# Reading a minibinder's interface with a SnoaL-like protein

The starting design is a helical minibinder of 70 residues that lies against the strands and loops of its target, a SnoaL-like domain-containing protein. Every structure and binding effect described here is computed, not measured.

Target: MTERTSAHEQVAGWVERYQAAWTSNRPEDIRALFTPEARYETRPGDPSPWLGHDGIVEGWLEARDEPADWTFTWELLGADGDTAFVQGVTTYLGDRPTYDNLWVIRFDGEGRASSFTEWFMERT

Starting design: SERARIRAELEELVREIEPYDPAAAAVFAHLIRVIPPEALESLAEMMRLYLRFLRENPTYLSRRERARAR

This is the structural model for those sequences.
Amino acid sequence: MTERTSAHEQVAGWVERYQAAWTSNRPEDIRALFTPEARYETRPGDPSPWLGHDGIVEGWLEARDEPADWTFTWELLGADGDTAFVQGVTTYLGDRPTYDNLWVIRFDGEGRASSFTEWFMERT
Amino acid sequence: SERARIRAELEELVREIEPYDPAAAAVFAHLIRVIPPEALESLAEMMRLYLRFLRENPTYLSRRERARAR
């Protein structure tokens, strides 16, 4: 198994669980994605990241989407050690914009993210 | 080569983004080192669009808006 293939499998598993949490919005599902001290940014250098399980759950629930309102497609752009770069597209129902995404995920070696940048950009 | 030309363009885009958003420039610089050749054009398009966005939205980084999409 090549390094890129193994990185893809790790990312695919994590993204699948992310989408499950995105649907359920259960705090336990959200926490399971991240290490207890993880950082969740919405752009590189975010001055107000969500920090740790409590901060991440609180921010996620405030910004939550309703189930079935969205679809998400993605591909792995590259990986370096514990860090993966994922290109994604979020499409919402109705008149909401489509968002292009660059996700930067740093893994802890047990399939959890210790750092996550969900860098979404409105498609115009 | 075509690949070398695209990589040179990506490096120039990093330099152009850096004054606006040094953190984003660092992420792109890292990605350029690990991106497979077949994704180079896609990355270039993303970076061109982002640079245009920064030029058109000079207050973007000073905003404190919370994440509301994915």

On the binder's second helix, F28, L31 and V34 together cover target L77, F85, L102 and W119, while H30 hydrogen-bonds to target D80. From the third helix, M46 meets target Q87 and L102, and Y50 meets target W119 and M121. The binder's last residue, R70, reaches target Y18, W22, W60 and D65.

## R63P

Binder R63, in the fourth helix, has no lasting contact with the target. Should R63P be avoided?

Result: Here, yes: predicted binding drops sharply, and the starting design remains the incumbent. The candidate cannot be placed reliably on the target, perhaps because proline disturbs the backbone in this sequence.

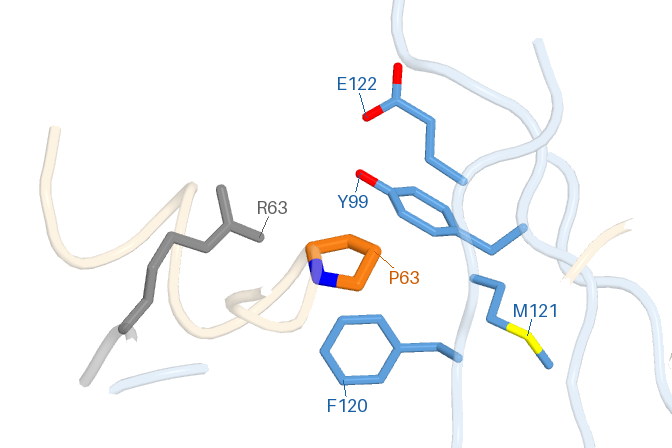
R63P laid onto the earlier pose, with the old side chain gray, the new one orange and target Y99, F120, M121 and E122 blue. Here and below, any dashes link polar atoms that lie close in one sampled model; the description keeps to bonds found in a majority of the models.

## F53K

Binder F53, in the third helix, also lacks a steady partner. Does binding get worse or better with F53K?

Result: Better, the prediction says. Lysine rests against target M121 and E122 and hydrogen-bonds to the E122 backbone. It probably helps by offering a donor that phenylalanine lacks. F53K is carried forward.

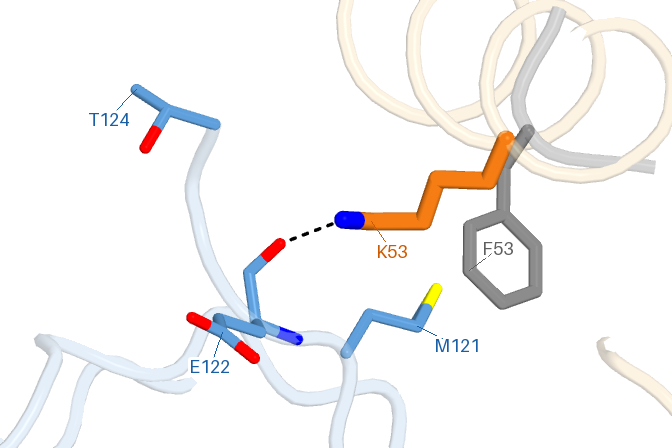
F53K beside target M121, E122 and T124.

## A24V and R70N

Binder A24, in the second helix, touches target W119, while terminal R70 lies among target aromatics and pairs with target D65. How do A24V and R70N together affect recognition?

Result: Predicted recognition is essentially the same, and neither change is kept. V24 adds target P44, whereas N70 only grazes target R96. The pose shifts, and new contacts, including a salt bridge from binder D21 to target R43, may offset the lost arginine.

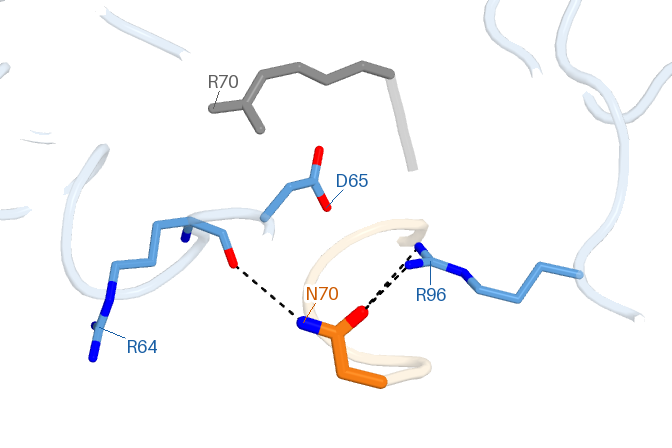
R70N near target R64, D65 and R96, with the old binder laid onto the new pose.

## K53R

Binder K53 lies against target M121 and bonds to the backbone of target E122. Does K53R hurt or help?

Result: Neither, as modelled, so lysine stays. Arginine loses the packing but keeps the backbone hydrogen bond, suggesting that either long donor can serve.

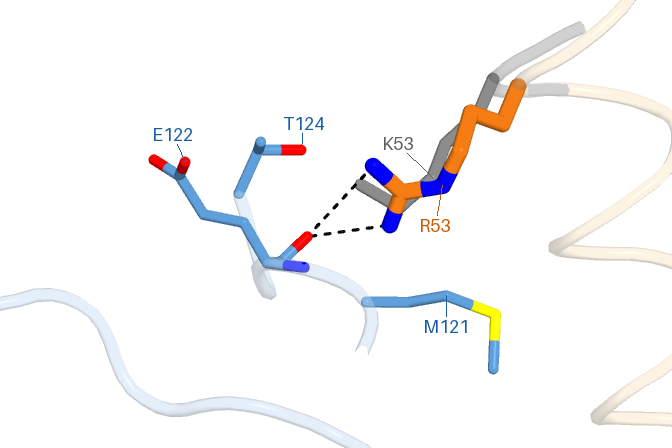
K53R with target M121, E122 and T124.

## M46F and R63P

Binder M46 touches target Q87, L102 and M121, while binder R63 still has no steady contact. With M46F and R63P, is binding tightened or loosened?

Result: Tightened, by the look of the prediction, and this candidate becomes the incumbent. In a shifted pose, F46 spreads across target D100, N101, L102, W119 and M121, and P63 meets target Y99 and E122. A broad ring plausibly suits this strand surface, but the credit cannot be divided. Proline's earlier showing suggests that its effect depends on the surrounding sequence.

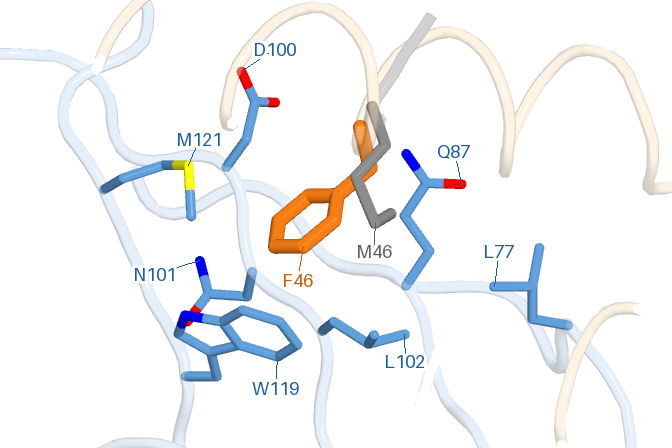
M46F among target Q87, D100, N101, L102, W119 and M121.

## Y60M

Binder Y60, in a loop, leans on target M121 and forms hydrogen bonds with target R43 and E122. Should Y60M be avoided?

Result: Yes, computed binding drops, and tyrosine stays. Methionine finds no lasting contact, probably because it has neither the ring nor the hydroxyl that hold tyrosine in place.

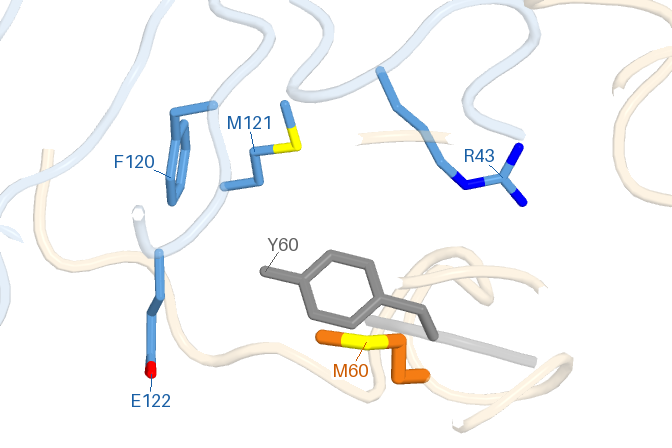
Y60M near target R43, F120, M121 and E122.

## I35F

Binder I35, in the loop after the second helix, only brushes target L77. Is binding worse or better with I35F?

Result: Most likely neither, by prediction, so the incumbent stands. The ring reaches target L77, G78 and F85, but binder H30 loses target F85 and binder L31 loses target L77. The gains and losses may cancel.

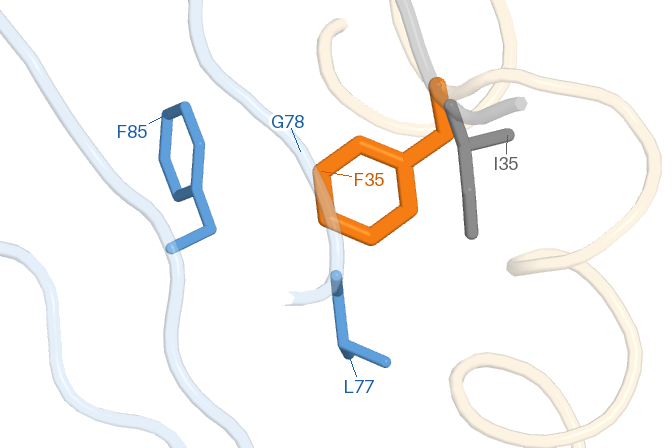
I35F beside target L77, G78 and F85.

## F46Q and Y60F

Binder F46 covers the patch around target L102 and W119, and binder Y60 engages target R43, M121 and E122. What do F46Q and Y60F do to recognition?

Result: Predicted recognition suffers badly, and both changes are dropped. Q46 trades the broad packing for a hydrogen bond to target Q87, while F60 makes no steady contact. The missing ring at 46, the missing hydroxyl at 60, or both could be responsible.

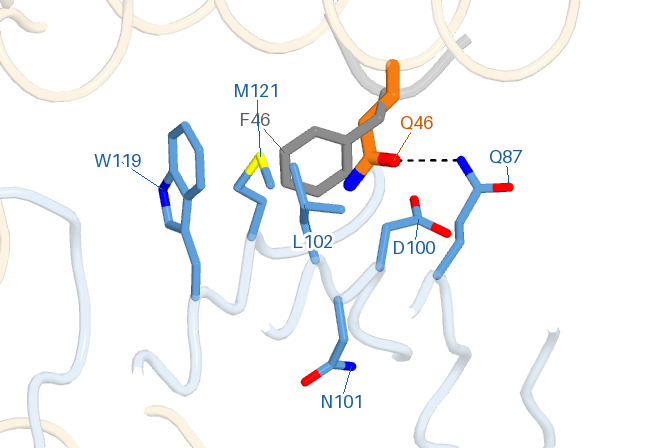
F46Q among target Q87, D100, L102, W119 and M121.

## F46Y

The ring of binder F46 spans target strands from L102 to W119. Does adding a hydroxyl, through F46Y, hurt or help?

Result: Neither, according to the computation, and F46 remains. Tyrosine retains most of the packing and hydrogen-bonds to the backbone of target W119. The shared ring seems to be what matters.

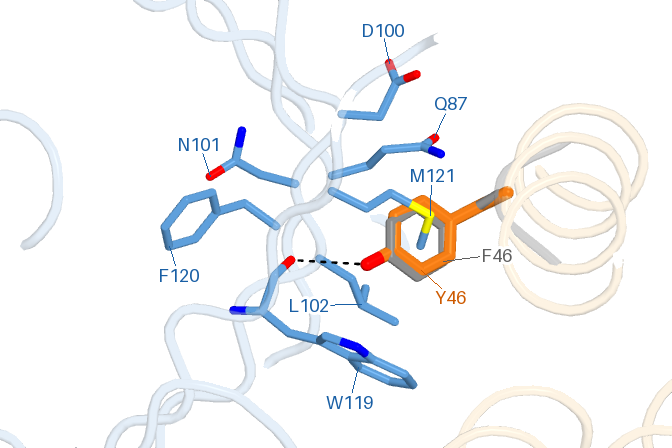
F46Y with target D100, N101, L102, W119 and M121.

## V34K

Binder V34, in the second helix, sits against target D80 and F85. Does V34K tighten or loosen binding?

Result: Seemingly neither in the model, so valine stays. Lysine forms a salt bridge with target D80 but gives up target F85, apparently an even exchange.

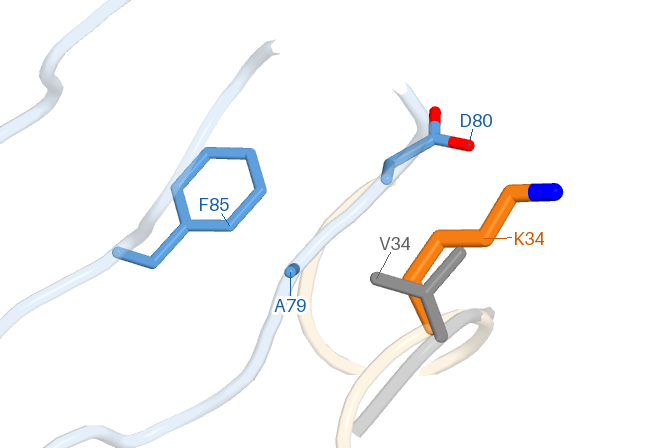
V34K beside target A79, D80 and F85.

## F46V

Binder F46 reaches target D100 through L102 on one strand, and W119 and M121 on another. Should F46V be avoided?

Result: Yes, expected binding drops, and the incumbent holds. Valine only skims target Q87 and L102, and is probably too short for a surface that phenylalanine and tyrosine both cover.

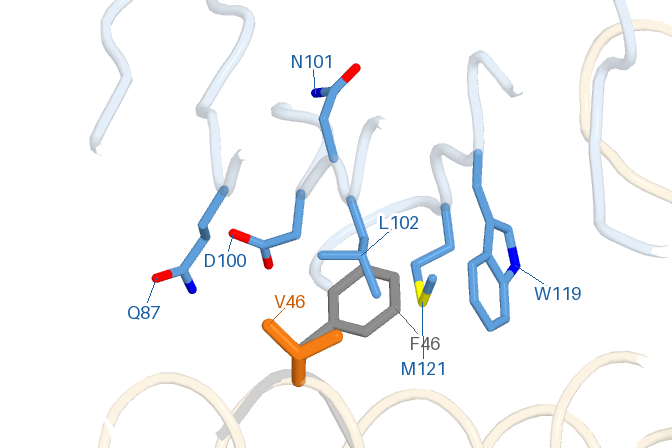
F46V among target Q87, D100, L102, W119 and M121.

## Y50F and R64K

Binder Y50 rests on target W119 and M121. Binder R64, in the fourth helix, touches target T42, W50 and F120 and forms a salt bridge with target E118. Does binding get worse or better with Y50F and R64K?

Result: Worse, the prediction says, and neither is kept. Both new residues retain the old partners, so their own contacts do not explain the drop. Binder Y60, S62 and P63 lose some contacts, which may contribute.

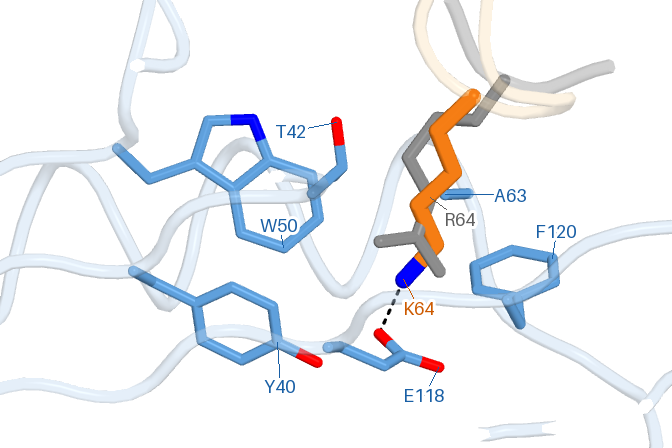
R64K with target T42, W50, E118 and F120.

## L49F

Binder L49, in the third helix, nestles against target D100, M121 and R123. How does L49F affect recognition?

Result: Modelled recognition suffers, so leucine stays. The ring exchanges target D100 for T124, and binder A39, S42 and R52 lose contacts. Its bulk may unsettle the helix.

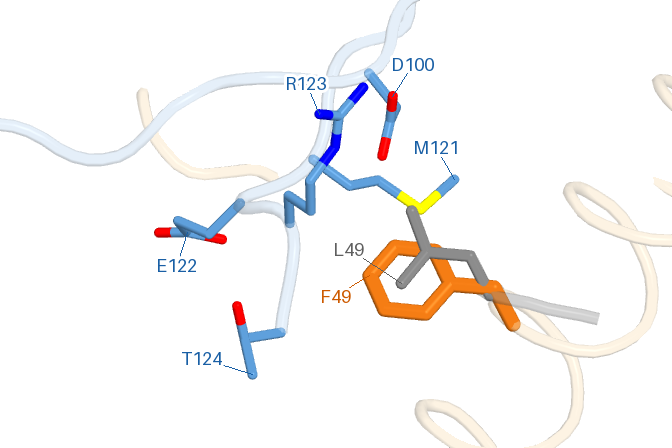
L49F near target D100, M121, R123 and T124.

## L49Y

Binder L49 bridges target D100, M121 and R123. Does the more polar ring of L49Y hurt or help?

Result: It hurts predicted binding and is not kept. Tyrosine keeps target M121 and bonds to the backbone of target E122, but leaves D100 and R123. Both rings cost binder A39 and S42 contacts, suggesting that leucine's smaller shape fits better.

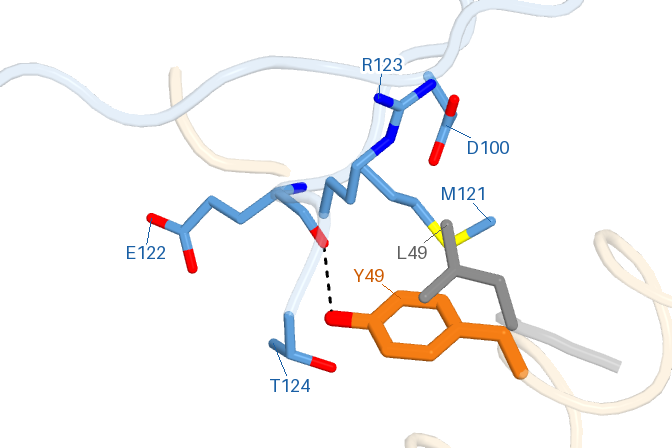
L49Y near target D100, M121, E122 and R123.

## R3E

Binder R3, in the first helix, has no regular target partner. With R3E, is binding tightened or loosened?

Result: Tightened, as computed, making this candidate the incumbent. E3 has no regular partner either, though binder S62 gains a hydrogen bond to target T42 and nearby contacts rearrange. No direct contact explains the gain, which might reflect overall charge or helix stability.

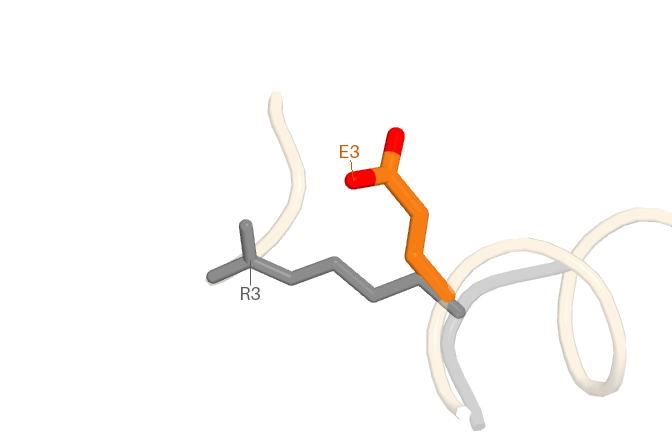
R3E, with no target residue close enough to be drawn.

## R66H

Binder R66, in the fourth helix, forms a salt bridge with target E122. Should R66H be avoided?

Result: Yes, predicted binding drops, and arginine stays. Histidine merely grazes target F120, and binder Y60 also loses its hydrogen bond to target E122. A shorter, mostly neutral side chain probably cannot sustain the charge pair.

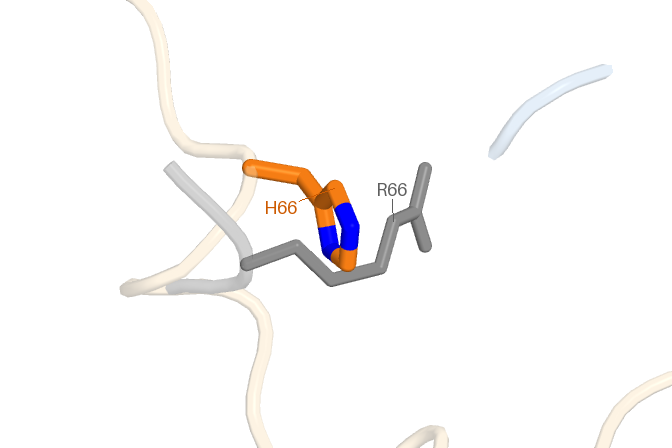
R66H, with the old binder laid onto the new pose and no target residue close enough to be drawn.

## What this target wants

The best design carries R3E, M46F, F53K and R63P, and its predicted binding is far better than the starting design's.

Final design: SEEARIRAELEELVREIEPYDPAAAAVFAHLIRVIPPEALESLAEFMRLYLRKLRENPTYLSPRERARAR

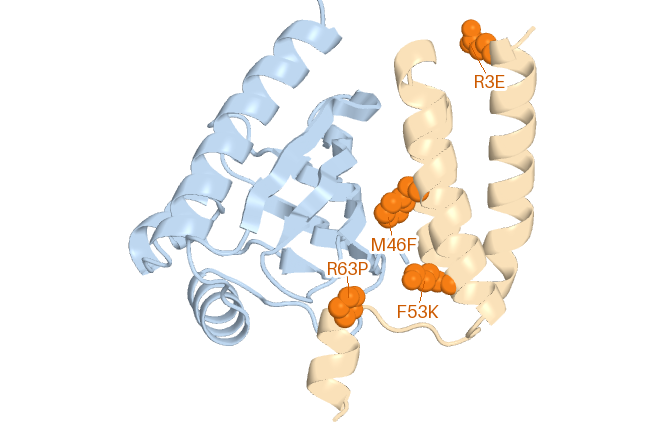
The final complex, with the target pale blue, the binder pale orange and the side chains that differ from the start as orange spheres.

The predictions favor hydrophobic cover over the target's strands: binder F28 and L31, an aromatic ring at 46, leucine at 49, and Y50 beside them. Around target E122, they favor a long hydrogen-bond donor at binder position 53, tyrosine at 60 and arginine at 66. Binder R64 pairs with target E118, and glutamate is preferred to arginine at binder position 3, away from the interface.

On the binder, the predictions disfavor valine at 46, aromatic rings at 49, methionine at 60 and histidine at 66, as well as the pairs F46Q with Y60F and Y50F with R64K. They support proline at 63 only alongside K53 and an aromatic residue at 46.